Designing a minibinder against a Lachnospiraceae arginine repressor

How does a small helical protein cover an oily surface and still accommodate the polar groups along its rim? That is the problem at this site on the arginine repressor from Lachnospiraceae, where mostly helical segments present aromatic and aliphatic side chains beside glutamine, serine and asparagine. Every structure and binding effect described here is computed, and none is measured.

The target sequence, possibly one domain of the protein: MTEVLQEGKNQHFKQASDFMSYFESLYPASESLTKQVQRAVKAMDLPKDAQGYFIINKTTEQIRQDDDIKHALSLSNASTTILTDATPVFLSLEPALCPYVKQLLLTSITFQDKILTITESSNGLLIYSSQPEQLEKLLQSFLVV

The starting binder, 63 residues long: SSELEKAFKEFMKEKREEYQKYLKKVKELKENGGSEDEIEKELEKFVYNFLRDLIKFFRKYNQ

Co-folded model of the target and the binder:
């Protein structure tokens, strides 16, 4: 039961007969019940995924939005991970320089072992690190006047 | 989860009550000389309403 509602596990109902267990808890199994379930499923005209499974837990708008996201991610060979030891260190910086400095830091041999990722903010960079104190010290050494 | 199971149990309780109402209506049709077509239409209505409500339940608890 709960498996039907798990995201990414929408492959439970491919044909009308797959709904029968929900009806049989209330109504004795029969050809008449089976025929009426088939008729009801057809009348609802539920959308299907690419594998032919009924999409029962999403609206048409959700399906469209999900497809747009999938398409966009496929264009960039996207991947995902959980950052478990990612502490932000903030570098205050003129907004116009943020993209340039971000690229310098991401390609730096000196910094590469200390930087997980960098996010641009309105007034600087959020530099995510597993070694935030060491990263901050290193950044400070580059700020010498 | 426990909240989902409780919600489904309550959903099914309501459907059992609707099933009993359906049975009562079929009994009344048979007693009043209702046709087999009329009785089948009551089954059709019950089945469609149950399936519609089941899908609404899945959508509600997927958000």
């Amino acid at each position: 039961m709960t498996e039907v509602l798990q995201e990414g596990k929408n492959q439970h109902f491919k044909q009308a007969s797959d709904f029968m267990s929900y009806f049989e808890s209330l109504y004795p199994a029969s050809e008449s019940l089976t025929k009426q379930v088939q008729r009801a499923v057809k009348a609802m005209d539920l959308p299907k995924d690419a594998q032919g499974y009924f999409i029962i837990n999403k609206t048409t708008e959700q399906i469209r939005q999900d497809d747009d996201i999938k398409h966009a991610l496929s264009l960039s060979n996207a991947s995902t991970t959980i950052l478990t030891d990612a502490t932000p260190v903030f570098l205050s910086l003129e907004p116009a320089l943020c993209p340039y400095v971000k690229q310098l830091l991401l390609t730096s041999i000196t910094f590469q072992d200390k930087i997980l990722t960098i996010t641009e903010s309105s007034n600087g960079l959020l530099i995510y690190s597993s070694q935030p104190e060491q990263l901050e010290k290193l950044l400070q050494s580059f700020l010498v006047v | 989860s426990s909240e989902l199971e409780k919600a489904f149990k309550e959903f099914m309780k309501e459907k059992r009550e609707e099933y009993q109402k359906y049975l009562k209506k079929v009994k009344e049709l048979k007693e009043n000389g209702g046709s087999e077509d009329e009785i089948e239409k009551e089954l059709e209505k019950f089945v469609y309403n149950f399936l519609r409500d089941l899908i609404k339940f899945f959508r509600k608890y997927n958000q």

The binder's first helix lies along the target's Leu5, Tyr22, Leu26 and Tyr27, while its second crosses Phe19, Phe23, Gln36 and Met44. Substitutions are always in the binder. Each mutant is made from and compared with the template, meaning the best design so far.

Is the mutant with lysine 15 to glutamate, leucine 23 to methionine and leucine 43 to phenylalanine predicted to be the better binder? Yes, it is predicted better, and becomes the template. Phe43 keeps leucine's contacts with the target's Tyr27, Ser32 and Gln36 and also reaches Leu33. Binder position 15 only grazes the target and position 23 makes no lasting contact, so fuller coverage by the ring is a plausible explanation, though it is not tested alone.

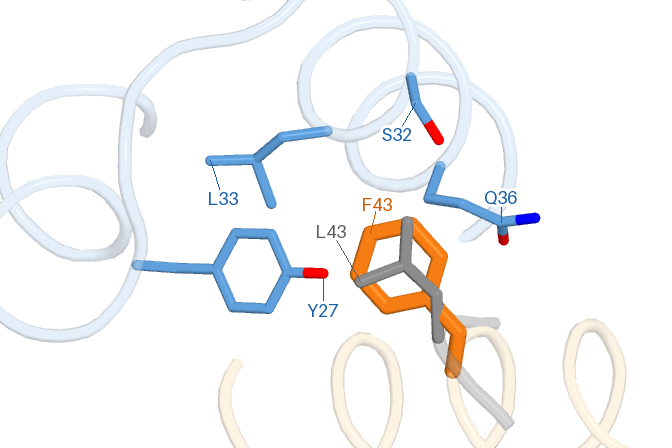
Leucine 43 to phenylalanine, with the old side chain gray, the new one orange, and the target's Tyr27, Ser32, Leu33 and Gln36 blue. Dashes in these pictures mark polar contacts in a single prediction; a bond that most other predictions lack is treated as absent in the text.

Is binding better after leucine 4 to valine and tyrosine 48 to asparagine, or not? Not better; it is predicted to be about unchanged, so the template stays. Val4 still meets the target's Leu5 and adds Met1. Asn48 gives up most of tyrosine's contact with the target's Ala40, Ala43 and Met44, suggesting that this ring is dispensable or its loss is offset.

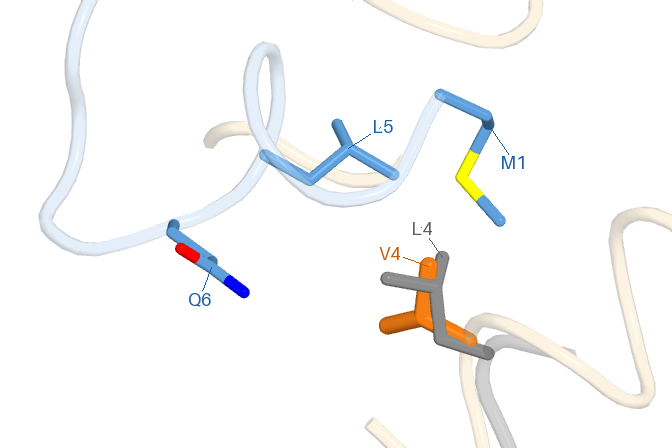
Leucine 4 to valine, beside the target's Met1, Leu5 and Gln6.

Are leucine 4 to glutamine and glutamate 5 to serine enhancing, neutral or detrimental? Neutral, by prediction, and neither is retained. Gln4 rests against the target's Leu5 as leucine does, and binder position 5 has no consistent contact either way. This edge appears to accept a polar side chain.

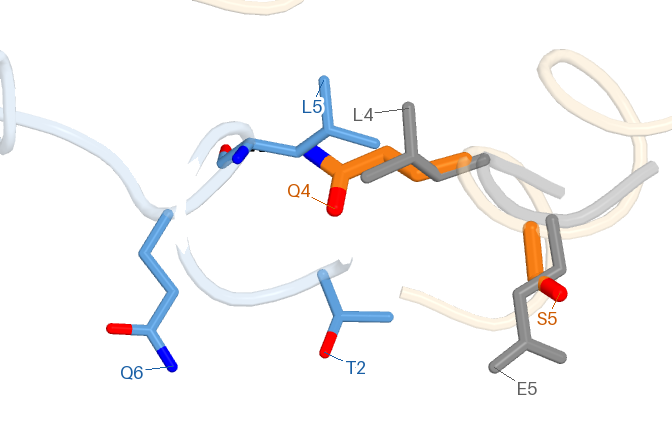
Leucine 4 to glutamine and glutamate 5 to serine, near the target's Thr2, Leu5 and Gln6.

Could leucine 4 to tyrosine and phenylalanine 43 to tryptophan cost the binder some grip? Yes, the modelled grip loosens, and both are dropped. Tyr4 adds contact with the target's Val4 and a hydrogen bond to its Leu5 backbone, while Trp43 keeps phenylalanine's neighbors and hydrogen bonds to the target's Ser32. However, the binder's Phe8, Phe58 and Asn62 lose contacts, so the larger rings may disturb the fit.

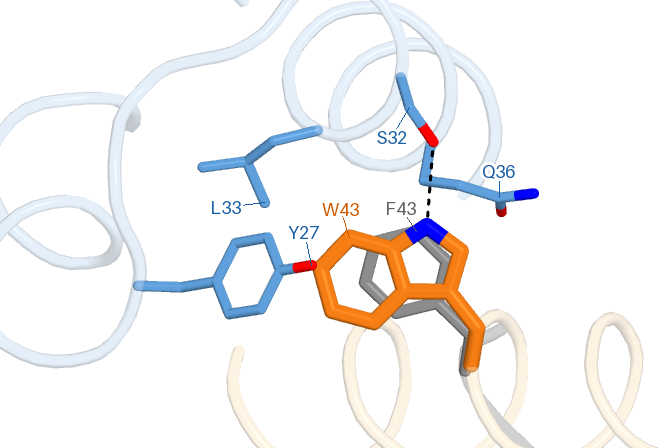
Phenylalanine 43 to tryptophan, among the target's Tyr27, Ser32, Leu33 and Gln36.

Do phenylalanine 43 to tryptophan, arginine 52 to methionine and phenylalanine 57 to tryptophan improve on the template? No, they are a predicted step backward. Met52 and Trp57 turn glancing contacts with the target's Met44 and Leu5, respectively, into fuller ones, and Trp43 again bonds to its Ser32. These contacts do not explain the decline, but Trp43 is common to both weaker mutants and may be too bulky.

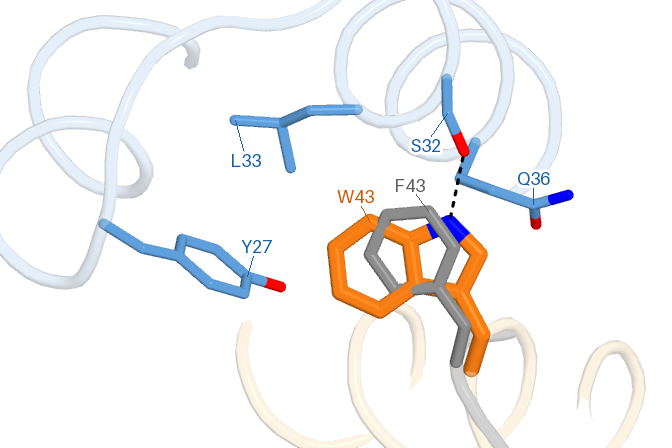
Phenylalanine 43 to tryptophan, with the target's Tyr27, Ser32, Leu33 and Gln36.

What is the call on glutamate 40 to serine, valine 47 to tryptophan and asparagine 62 to glutamine: keep, cut or indifferent? Cut; predicted binding worsens greatly, and the binder cannot be placed reliably. In the template, Glu40 hydrogen bonds to the target's Gln36, Asn62 touches its Asn57, and Val47 nestles among its Phe23, Gln36 and Val37. A tryptophan might overfill that last space, although all three substitutions remain suspects.

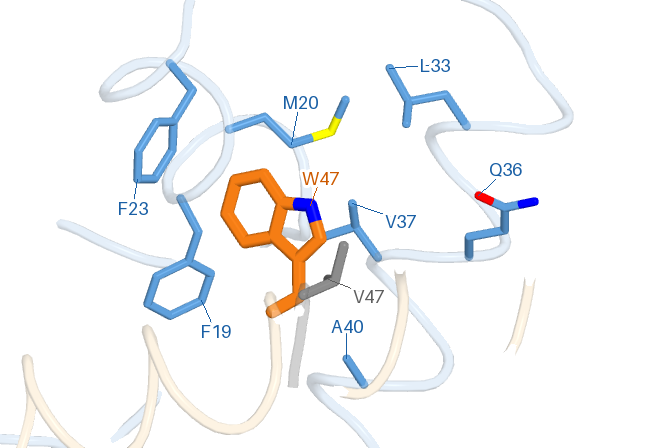
Valine 47 to tryptophan, surrounded by the target's Phe19, Phe23, Gln36 and Val37.

Is the mutant with lysine 41 to leucine and phenylalanine 46 to tryptophan predicted to bind better? Yes, it is predicted better, and is the new template. Where Phe46 only brushes the target's Leu26, Trp46 spreads over Phe23, Leu26 and Tyr27. Position 41 stays clear of the target, so the broad indole probably helps by covering spare nonpolar surface. The gain comes despite losing the hydrogen bond from the binder's Glu40 to the target's Gln36.

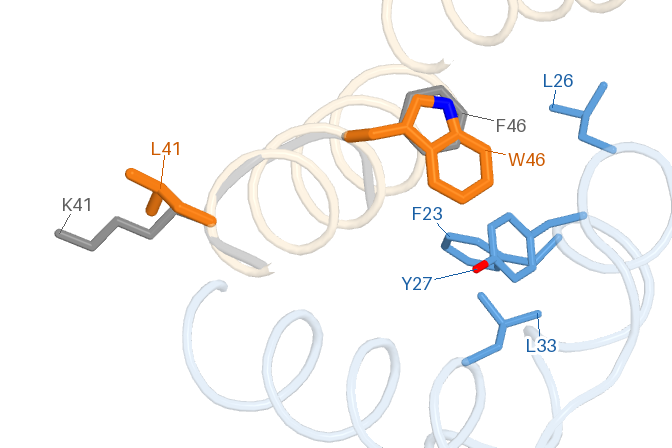
Phenylalanine 46 to tryptophan and lysine 41 to leucine, with the target's Phe23, Leu26 and Tyr27.

Is binding better after leucine 4 to valine, arginine 16 to isoleucine and valine 47 to tryptophan? It is predicted far worse, with no trustworthy bound arrangement, so the template stands. The template's Leu4 touches the target's Thr2 and Leu5, and its Arg16 touches Leu26. Val4 is tolerated in an earlier mutant, whereas Trp47 now accompanies two collapses, strengthening the inference of crowding.

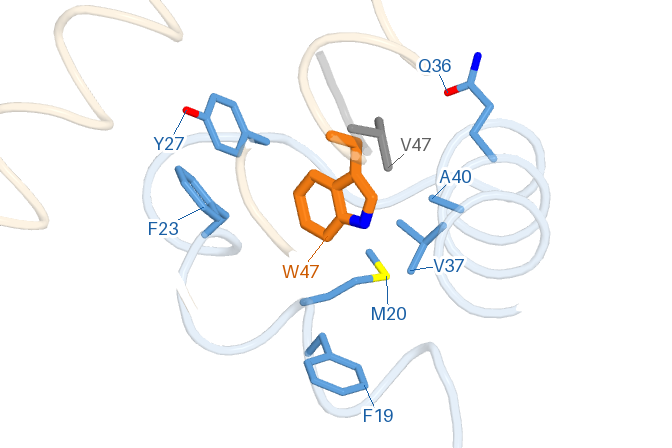
Valine 47 to tryptophan, amid the target's Phe19, Phe23, Gln36 and Val37.

How do valine 47 to serine, phenylalanine 58 to methionine and tyrosine 61 to histidine classify: enhancing, neutral or detrimental? Neutral in the prediction, leaving the template in place. Ser47 loses the target's Phe23 and Val37 but hydrogen bonds to Gln36. Met58 trades the target's Val4 and Tyr22 for Met1, and His61, like tyrosine, skims its Leu5. Small size may matter more than oiliness at position 47.

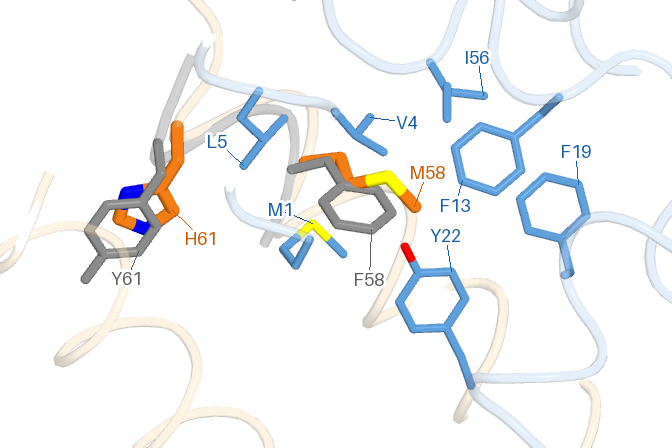
Phenylalanine 58 to methionine and tyrosine 61 to histidine, near the target's Met1, Val4, Leu5, Phe13, Tyr22 and Ile56.

Could phenylalanine 43 to serine and phenylalanine 58 to methionine weaken the binder's hold? Yes, the predicted hold weakens, and neither is kept. Ser43 hydrogen bonds to the target's Gln36 but abandons Tyr27, Ser32 and Leu33. Met58 preserves most of phenylalanine's contacts and also appears in a neutral mutant, so the missing ring at 43 is the likelier cause.

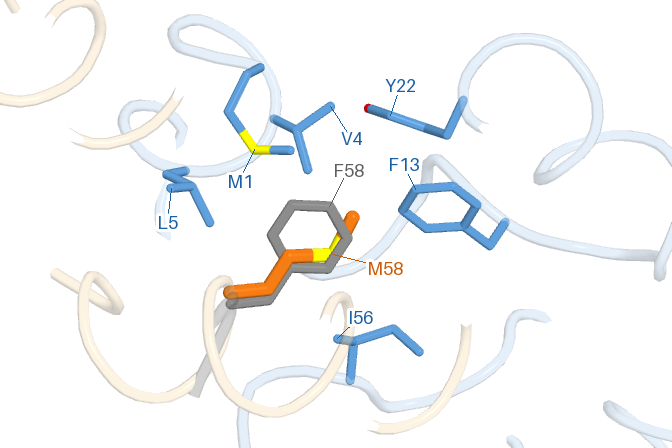
Phenylalanine 58 to methionine, beside the target's Leu5, Phe13, Tyr22 and Ile56.

Are arginine 16 to lysine and tyrosine 61 to methionine an improvement on the template? No, they are predicted roughly equal to it and are set aside. Lys16, also long and positively charged, preserves arginine's contact with the target's Leu26. Met61 sits closer against the target's Leu5 than tyrosine does, without evident benefit.

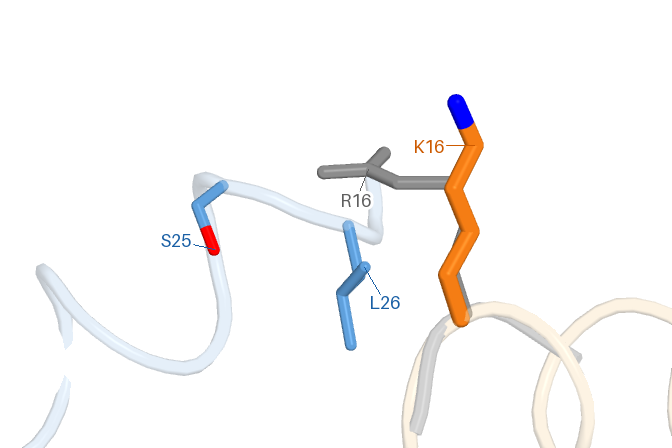
Arginine 16 to lysine, next to the target's Ser25 and Leu26.

Keep, cut or indifferent on phenylalanine 43 to isoleucine and leucine 51 to glutamine? Cut; computed binding is much worse, and no dependable complex emerges. The template's Leu51 is enclosed by the target's Phe19, Phe23, Ala40, Val41 and Met44, where a polar amide would probably shed water without finding hydrogen bond partners. Removing the ring at 43 may compound the damage.

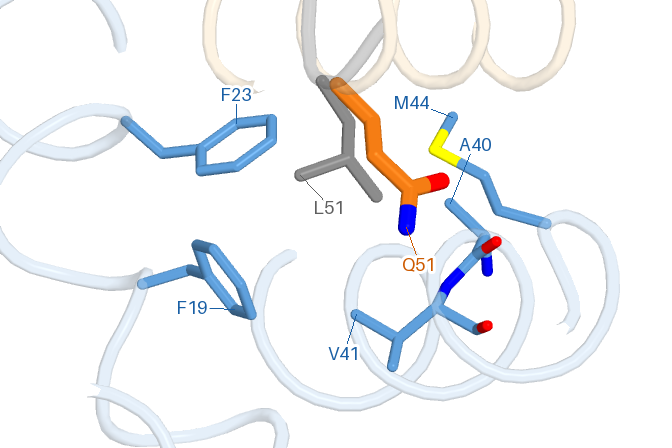
Leucine 51 to glutamine, overlaid on the template's pose among the target's Phe19, Phe23, Ala40, Val41 and Met44.

Is the mutant with glutamate 15 to methionine and tyrosine 61 to asparagine predicted to be the better binder? No, it is predicted comparable, and the template remains. Before and after, position 15 only grazes the target's Leu26 and position 61 its Leu5. A salt bridge between the binder's Glu44 and the target's Arg39 disappears at no apparent cost.

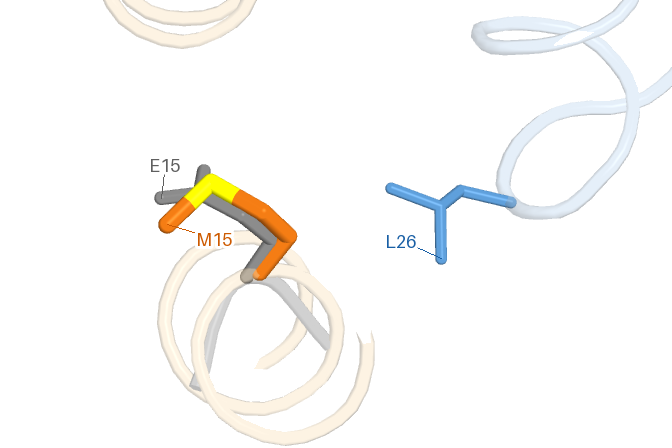
Glutamate 15 to methionine, near the target's Leu26.

Does binding improve after leucine 4 to tryptophan, phenylalanine 50 to leucine and leucine 51 to valine? No, it is predicted worse, and all are discarded. Trp4 shifts from the target's Thr2 toward Gln6 and Gly8. Leu50 loses the target's Tyr22 and Leu26 while gaining Tyr27, and Val51 loses Ala40 and Val41 while gaining Val37. The smaller pair may underfill the center, though Trp4 could contribute.

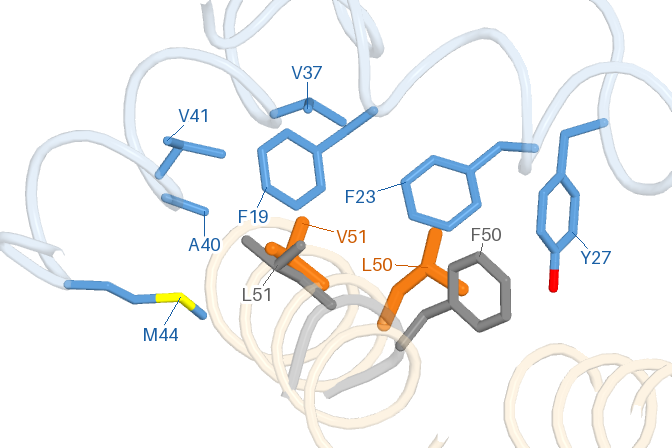
Leucine 51 to valine and phenylalanine 50 to leucine, with the target's Phe19, Phe23, Tyr27, Val37, Ala40, Val41 and Met44.

Are lysine 56 to glutamate and tyrosine 61 to histidine enhancing, neutral or detrimental? Enhancing, by prediction, and this mutant becomes the template. His61 settles against the target's Leu5, which tyrosine only skims, while position 56 makes no stable contact. The binder's Arg59 leaves the target's Asn57, reaches Ile56 and Ile63, and hydrogen bonds to the target's Ile55 backbone. That rearrangement may explain the gain, but neither substitution can take sole credit.

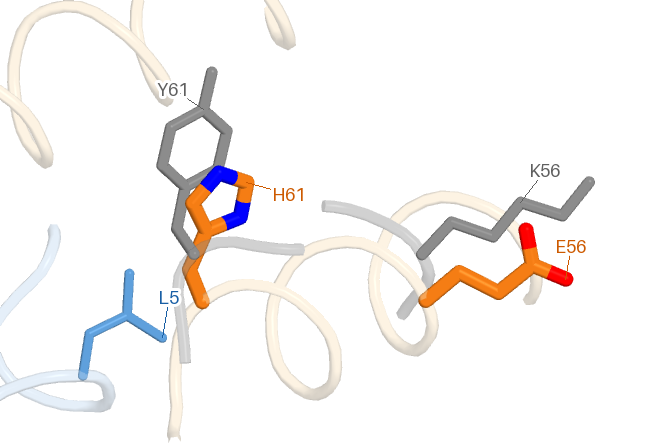
Tyrosine 61 to histidine and lysine 56 to glutamate, with the target's Leu5.

Could glutamate 15 to valine, phenylalanine 58 to isoleucine and arginine 59 to tyrosine cost some grip? Yes, the expected grip loosens, so the template stays. Val15 gains closer contact with the target's Leu26, but Ile58 exchanges its Val4 and Tyr22 for Met1. Tyr59 touches the target's Lys58 and Thr59, forfeiting arginine's backbone hydrogen bond and its contacts with Ile56 and Ile63. Since Met58 makes the same exchange in a neutral mutant, losing arginine seems the likelier cause.

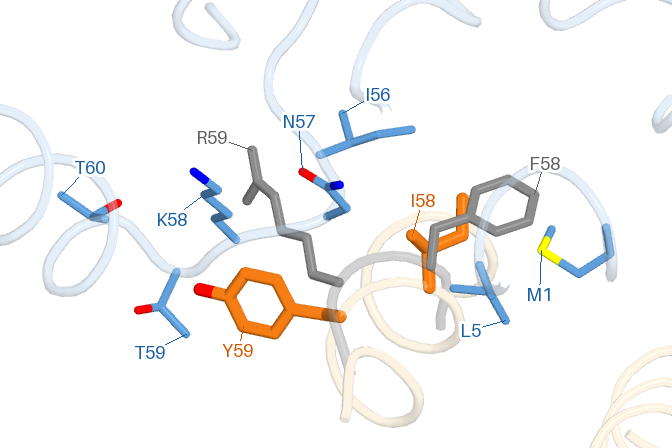
Phenylalanine 58 to isoleucine and arginine 59 to tyrosine, near the target's Leu5, Ile56, Lys58 and Thr59.

The best design carries Glu15, Met23, Leu41, Phe43, Trp46, Glu56 and His61. It is predicted to bind far better than the starting binder, with a confidently modelled interface.

Its sequence: SSELEKAFKEFMKEEREEYQKYMKKVKELKENGGSEDEIELEFEKWVYNFLRDLIEFFRKHNQ

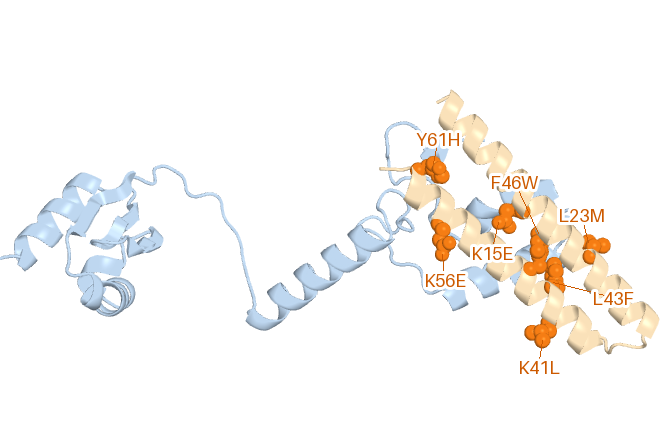
The final complex, with the target pale blue, the binder pale orange, and side chains that differ from the start as orange spheres.

For this target, the predictions favor a closely fitted nonpolar face on the binder's second helix. Phenylalanine at 43 and tryptophan at 46 cover the surface around the target's Tyr27, phenylalanine at 50 spans its Tyr22, Phe23 and Leu26, and leucine at 51 fills the hollow between its Phe19 and Met44. Position 47 needs a small side chain. Further along, the predictions favor a large nonpolar residue at 58 and arginine at 59, within reach of the target's backbone. Positions 15 and 61 are more permissive.

Since substitutions always come in groups, the cautions are inferences: avoid tryptophan at 43 or 47, large rings at 4, a polar residue at 51, and shrinking 43, 50 or 51. An added hydrogen bond does not, in these predictions, reliably make up for a poorer fit.